Biochemist: The target is a bacterial SRPBCC family protein: MKVLTQIDINSTKEKVWEVITDIENSGHVISGIINIEILNPAEGDLVGLKWRETRKMFGKETQEVMWITHSEKYHYYQTRAESHGAIYVFRLNMTEKSNDIVTLEMSFEGESINLMAKVMSGIFSIFMKKPMKKALEVDLEDIKKYCEAN

The starting minibinder is: SNGLTEEEIEEKEDEIVFKFLDLQDEMFPVFDEVDEVIANAKKMDKKEVIRKLAKDGEKAFKILKKIAVLLVEKNKLE

Predicted starting complex, target first:
């Protein structure tokens, strides 16, 4: 399953980057996040930053452990999570549309390690592709509102 | 879908997603038990292996039936 969505933000790349990389404070930016617990802090580089994220989505409270695997300043970072034989990859990618407009793109992709995860991933995709895209759209809107207000 | 407001449709869609995620949470322990039985099958009595896998198959089938009902409900909302 792969989900992709984007938004244009009336802000500079430096400000958008500052907001999206401040993982510890993302609970003040993204309305769906209840709590962030840092498990492995960054040491000058974002790669290896690891946290437990608690969200309320679709009436359920969920927790996921995720970490940054790749990052390029003012461009993108990519996170990974693993659960029940599935691998989840999230990516935030920014492109400067003009001096004061940034296009922020968010993608989610799931991959299955074993047969049972593969079966459930097929069923998951039928029910979850549209709701996941909507959830990512809400997150992007939250980031946009925060960046434009501050 | 006919006669429902946009808000009512969205609420029903969220409810279906919630129910699906609960059924998924029910399915994971069933699959975990299947994996465990297969991994330990050589150390177990053959009749006990068959009995456990048959019971797990029954649990999985009941959950899949509930998922199928949810799919029908989802399709009605289009």
């Amino acid at each position: 399953m792969k989900v992709l969505t984007q938004i244009d933000i009336n802000s500079t790349k430096e400000k958008v980057w500052e907001v999206i990389t401040d993982i510890e404070n993302s609970g003040h930016v993204i309305s769906g996040i209840i709590n962030i617990e840092i498990l492995n802090p960054a040491e000058g580089d974002l790669v290896g930053l690891k946290w437990r994220e608690t969200r309320k989505m679709f009436g359920k409270e969920t927790q996921e452990v995720m970490w940054i695997t790749h990052s390029e300043k003012y461009h993108y970072y990519q996170t990974r999570a693993e659960s029940h034989g599935a691998i989840y990859v999230f990516r935030l990618n920014m492109t400067e549309k003009s001096n004061d407009i940034v296009t922020l793109e968010m993608s989610f992709e799931g991959e299955s390690i074993n047969l049972m995860a593969k079966v459930m991933s097929g069923i998951f995709s039928i029910f979850m592709k549209k709701p996941m895209k909507k959830a990512l759209e809400v997150d992007l809107e939250d980031i946009k509102k925060y960046c434009e207000a501050n | 879908s006919n006669g429902l407001t946009e808000e009512e449709i969205e609420e029903k869609e969220d409810e279906i997603v919630f129910k699906f995620l609960d059924l998924q949470d029910e399915m994971f322990p069933v699959f975990d038990e299947v994996d465990e039985v297969i991994a330990n099958a050589k150390k177990m009595d053959k009749k006990e292996v068959i009995r456990k896998l048959a019971k797990d198959g029954e649990k999985a089938f009941k959950i899949l039936k509930k998922i199928a009902v949810l799919l029908v409900e989802k399709n009605k909302l289009e």

Where do they meet?

Structural biologist: All structures and binding outcomes here are model predictions, not measurements. The target offers a greasy helical surface, including Met116, Met120, Ile123, Phe124, Phe127 and Met128, bordered by Lys60 on a strand and Phe58 and His84 in loops. The binder lays its first helix along this site, while its second reaches target Ile123 and Phe127.

Biochemist: Is the F18Y, D22N, L71K mutant an upgrade or a downgrade?

Structural biologist: A predicted upgrade, so it becomes the incumbent, the design we build on. In the first helix, Tyr18 keeps the packing on target Gly59 and Lys60, and Asn22 trades a salt bridge to that lysine for a hydrogen bond. In the second, Lys71 rests on target Ile126, which leucine only grazed. Binder Asp35 also gains a hydrogen bond to target Asn114. No single replacement can take the credit.

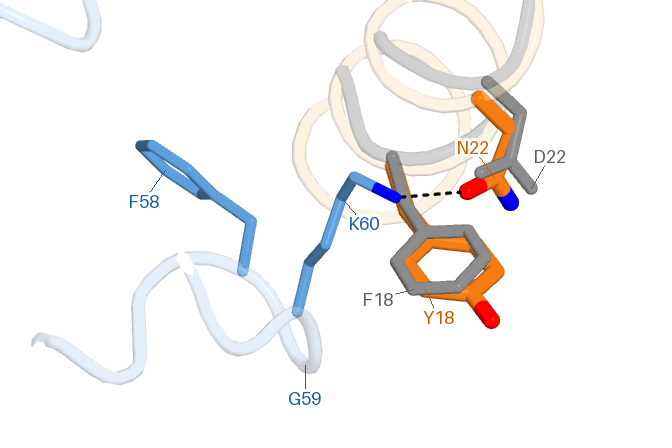
F18Y and D22N near target Phe58, Gly59 and Lys60, with old side chains gray, new ones orange and target residues blue. The close-ups each come from a single predicted structure, whose polar contacts are dashed; the description keeps to bonds found in a majority of the models.

Biochemist: Do Y18W, F20M and D25E make the binder stick better?

Structural biologist: No, predicted binding is far worse, and the incumbent stays. The mutant cannot be placed reliably, so its contacts are unknown. Losing binder Phe20, which lay against target Ile123, Phe124, Phe127 and Met128, is a plausible cause, but the other replacements may contribute.

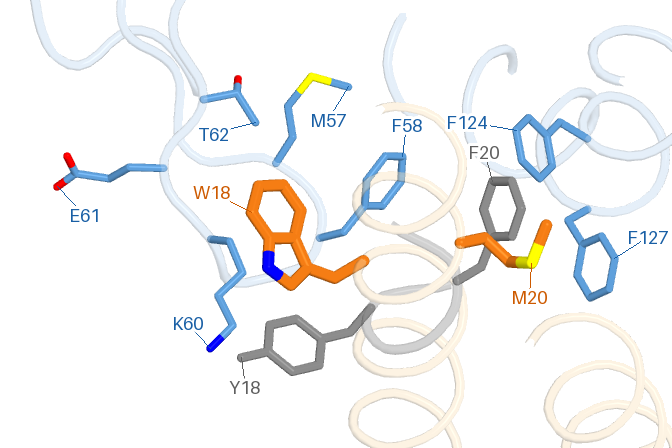
F20M and Y18W with target residues including Phe58, Lys60, Phe124 and Phe127.

Biochemist: Does K76A undermine what the incumbent does well?

Structural biologist: No, it keeps pace in the prediction, but is not adopted. Neither lysine nor alanine at this second-helix position steadily touches the target.

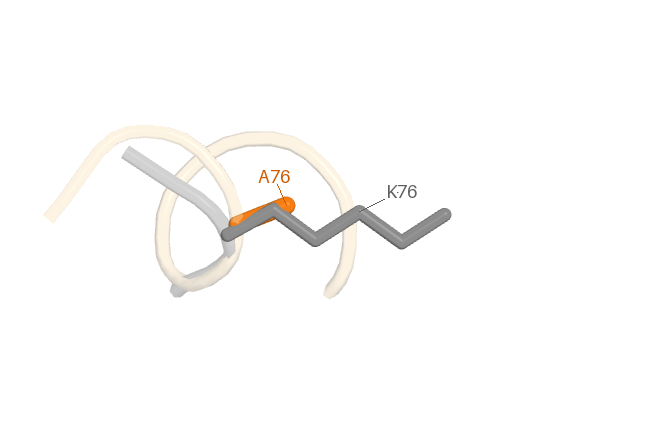
K76A, with no target residue close enough to draw.

Biochemist: Explain what F28N, L64F and I67R do to binding.

Structural biologist: They severely impair predicted binding and are dropped. Asn28 keeps target His84 but loses Met120, Arg67 keeps target Ile123 but loses Phe127, and Phe64 finds no stable partner. Binder Gln24 also leaves target Phe124. Putting polar groups against this greasy surface probably costs useful packing.

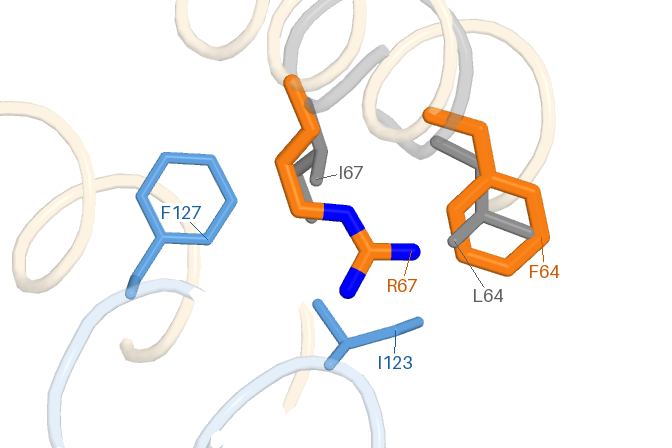
I67R and L64F near target Ile123 and Phe127.

Biochemist: Is F31M an upgrade or a downgrade?

Structural biologist: A computed upgrade, and the new incumbent. This first-helix position still meets target Met116 and Met120, and exchanges Val119 for Ala117. Flexible methionine may fit there better than a rigid ring. However, binder Gln24 and Phe28 lose target Met120, and binder Asp35 loses target Met116, so contacts alone don't explain the gain.

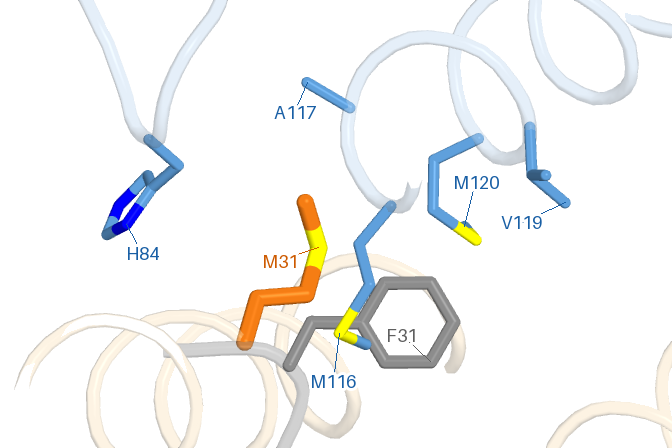
F31M among target His84, Met116, Ala117, Val119 and Met120.

Biochemist: Do E13R, N22H and I67M improve the grip?

Structural biologist: No, modelled binding stays roughly where it was, so the incumbent stands. Arg13 loses a faint touch on target Lys130, and His22 packs against target Lys60 instead of hydrogen bonding. Met67 keeps target Ile123 and swaps Phe127 for Met120, perhaps tolerated because it remains hydrophobic.

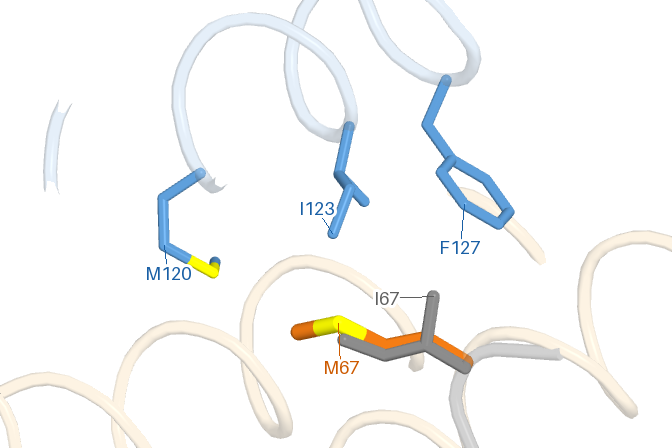
I67M near target Met120, Ile123 and Phe127.

Biochemist: Does Q24L undermine the incumbent?

Structural biologist: No, it is predicted to keep pace, and is set aside. Glutamine and leucine both reach from the first helix to target Phe124, so extra hydrophobicity apparently adds little.

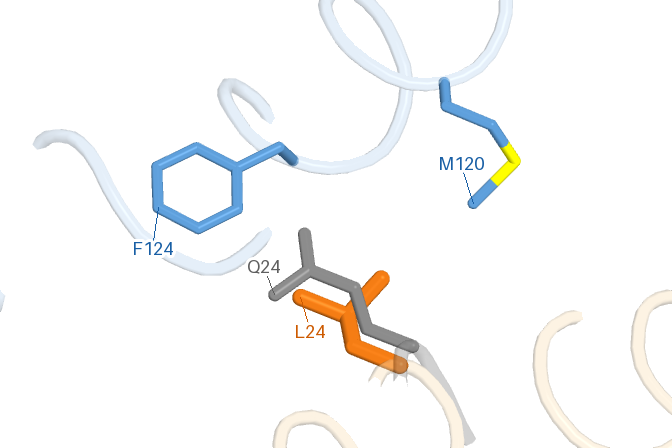
Q24L beside target Met120 and Phe124.

Biochemist: What do E10A, F28M and D32N do to binding?

Structural biologist: They greatly impair it in the model and are discarded. Ala10 gives up a salt bridge to target Lys134, and Asn32 a hydrogen bond to target His84, although Met28 still touches that histidine. Binder Val34 also loses target Met116. The first helix may be losing anchors at both ends.

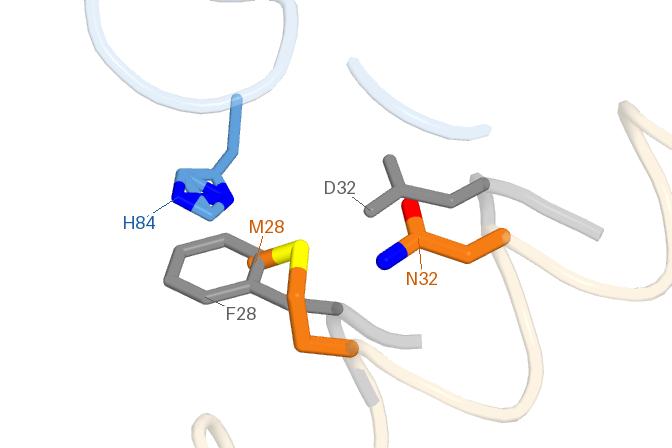
F28M and D32N beside target His84.

Biochemist: Is the E13Q, K52L, K71L mutant an upgrade or a downgrade?

Structural biologist: Neither; it is a predicted sideways move, and isn't kept. Gln13 and Leu52 have no lasting target contact. Leu71 shifts from target Ile126 to Phe127, while binder Ile67 loses target Ile123. Lysine at 71 thus seems dispensable.

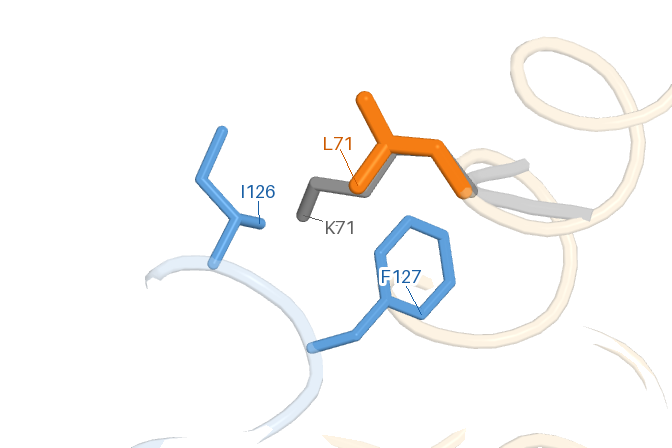
K71L near target Ile126 and Phe127.

Biochemist: Does K74Q make the binder stick better?

Structural biologist: No, it makes predicted binding worse, so lysine stays. Both side chains lean from the second helix onto target Phe127, so the contacts don't explain it. Lysine's longer hydrocarbon stem or its charge may matter.

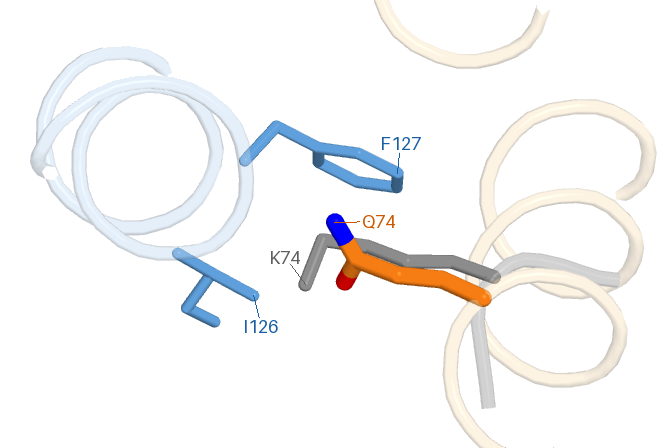
K74Q near target Ile126 and Phe127.

Biochemist: Do L21R, D35N and K71R undermine the incumbent?

Structural biologist: Yes, they weaken computed binding and are rejected. Asn35 preserves the hydrogen bond to target Asn114, and Arg71 the packing on target Ile126. Arg21 retains target Lys60 and Met128 but loses Phe58. I suspect that loss, plus a positive charge beside the target's lysine, though this mutant doesn't isolate L21R.

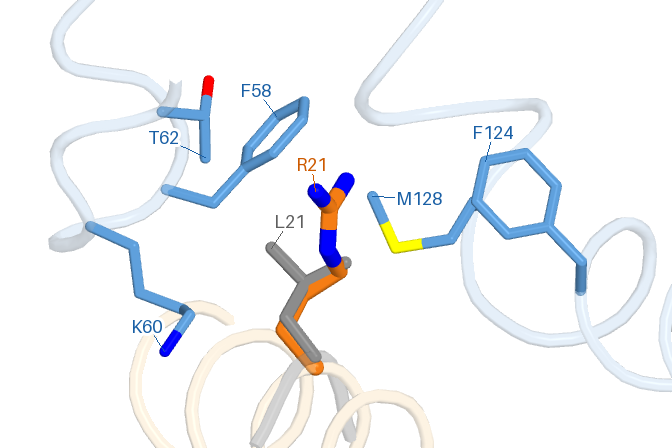
L21R among target Phe58, Lys60, Thr62, Phe124 and Met128.

Biochemist: Explain what K55E does to binding.

Structural biologist: It leaves predicted binding essentially unchanged and isn't carried forward. The charge reversal falls on a second-helix position that doesn't steadily engage the target.

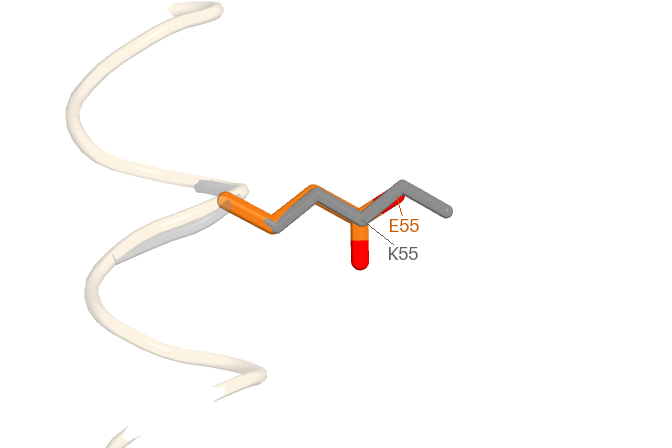
K55E, with no target residue near enough to show.

Biochemist: Is D35P an upgrade or a downgrade?

Structural biologist: An upgrade in the model, and it becomes the incumbent. Aspartate's hydrogen bond to target Asn114 gives way to proline packing against the same loop residue. Proline usually disrupts helices, but this far along the first helix it may be tolerated, offering a compact, uncharged surface.

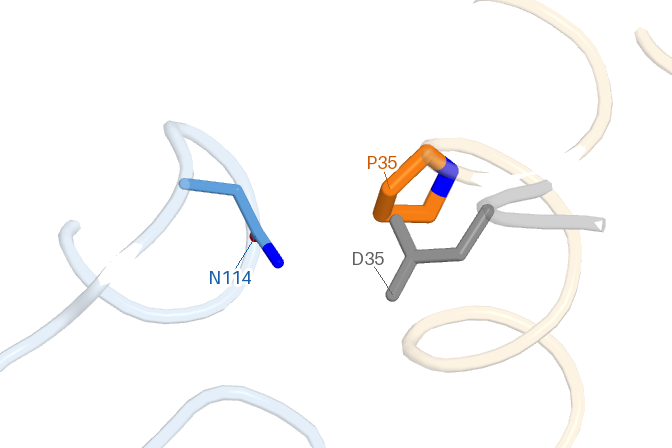
D35P beside target Asn114.

Biochemist: On this background, does Q24L tighten binding?

Structural biologist: No, expected binding stays about level, and glutamine remains. Leu24 keeps the contact with target Phe124, and binder Met27 picks up target Met116 without evident benefit.

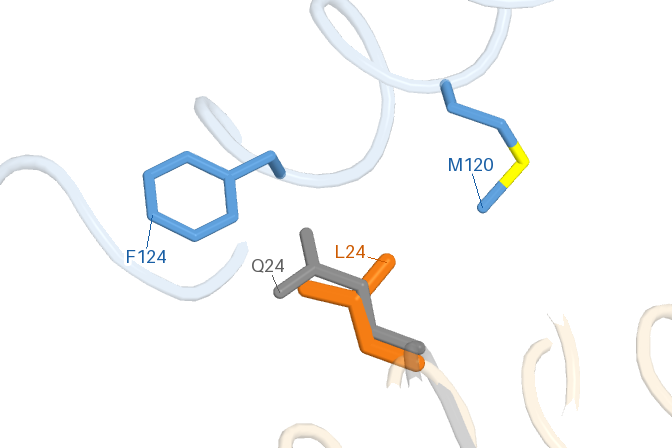
Q24L near target Met120 and Phe124.

Biochemist: Do I16V, A54G and V72K undermine the incumbent?

Structural biologist: No, the mutant is predicted to keep pace without displacing it. The smaller Val16 still reaches target Phe127, while second-helix positions 54 and 72 lack a steady partner before and after.

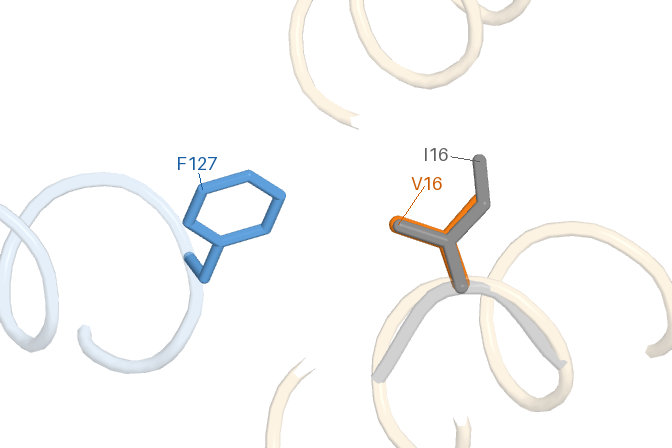
I16V beside target Phe127.

Biochemist: What does V17W do to binding?

Structural biologist: It impairs modelled binding, so valine stays. Trp17 keeps target Phe58, Met128 and Pro131 and adds a hydrogen bond to the backbone of target Phe127, while binder Tyr18 gains target Phe58. Added contacts don't explain a decline; perhaps the bulky ring disturbs how the first helix sits.

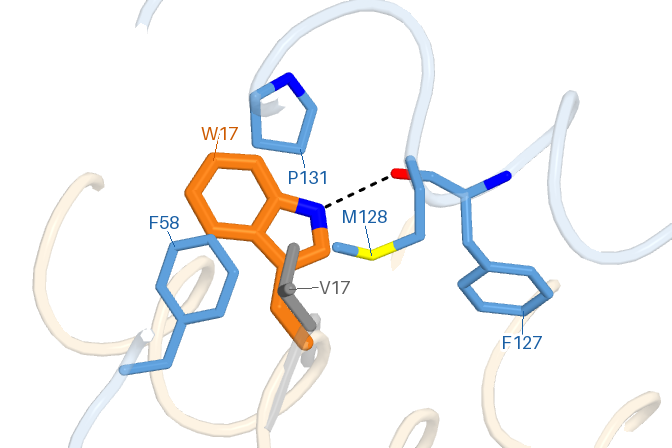
V17W among target Phe58, Phe127, Met128 and Pro131.

Biochemist: Is the V17M, M27W, F28T mutant an upgrade or a downgrade?

Structural biologist: A large predicted downgrade, so the incumbent holds. Met17 exchanges target Pro131 for Phe127. Trp27 adds target Met116, including a backbone hydrogen bond, and Val119, while binder Phe20 and Gln24 also gain contacts. But Thr28 only brushes target His84, binder Asp32 loses its hydrogen bond there, and binder Ile16 and Met31 lose target Phe127 and Met120, respectively. The new contacts apparently cannot make up for those lost.

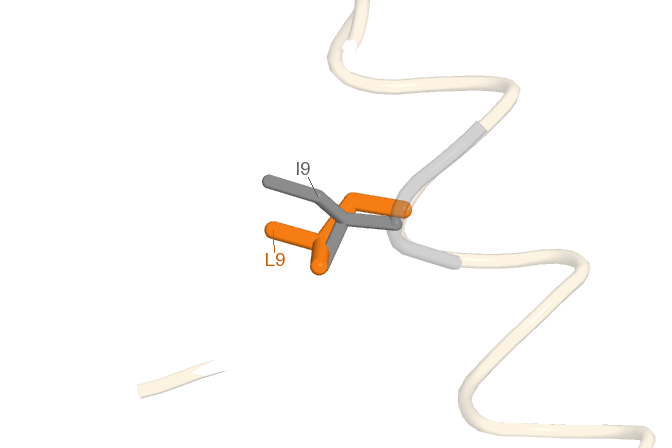
I9L, with no target residue close enough to draw.

Biochemist: What about I9L on the same incumbent: does it make the binder stick better?

Structural biologist: No, predicted binding stays roughly the same, and it isn't kept. Position 9, early in the first helix, has no steady target contact either way, although binder Lys71 gains target Phe127.

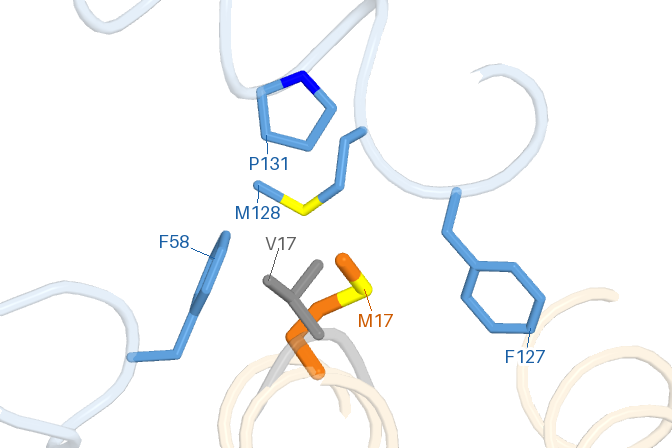
V17M among target Phe58, Phe127, Met128 and Pro131.

Biochemist: Which design comes out best?

Structural biologist: The one carrying F18Y, D22N, F31M, D35P and L71K, predicted to bind far better than the start, with a confidently modelled interface: SNGLTEEEIEEKEDEIVYKFLNLQDEMFPVMDEVPEVIANAKKMDKKEVIRKLAKDGEKAFKILKKIAVLKVEKNKLE

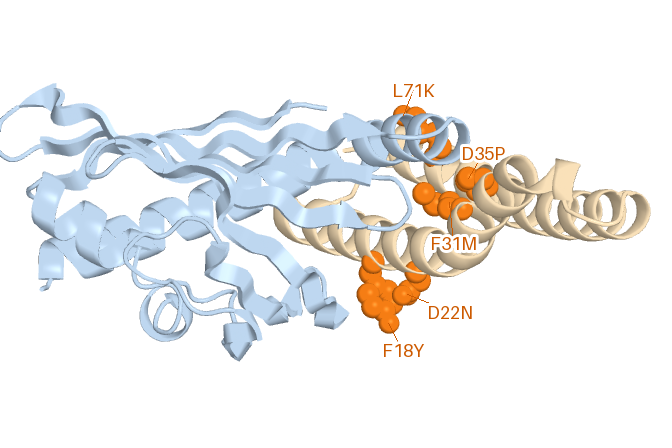
The final complex, with the target pale blue, the binder pale orange and side chains that differ from the start as orange spheres.

Biochemist: So what does this target want from a binder?

Structural biologist: The predictions favor a hydrophobic stripe of binder Val17, Phe20 and Leu21 around target Met128, with binder Ile16, Ile67, Leu70 and Lys74 surrounding target Phe127. Polar partners suit the edges: binder Asn22 and Asp25 for target Lys60, and binder Asp32, alongside Phe28, for target His84. The clearest individual preferences are flexible methionine at 31, proline at 35, small valine over tryptophan at 17, and lysine over glutamine at 74. The predictions also discourage arginine at 21 or 67 and replacing binder Phe20 or Phe28, although those warnings come only from combined replacements.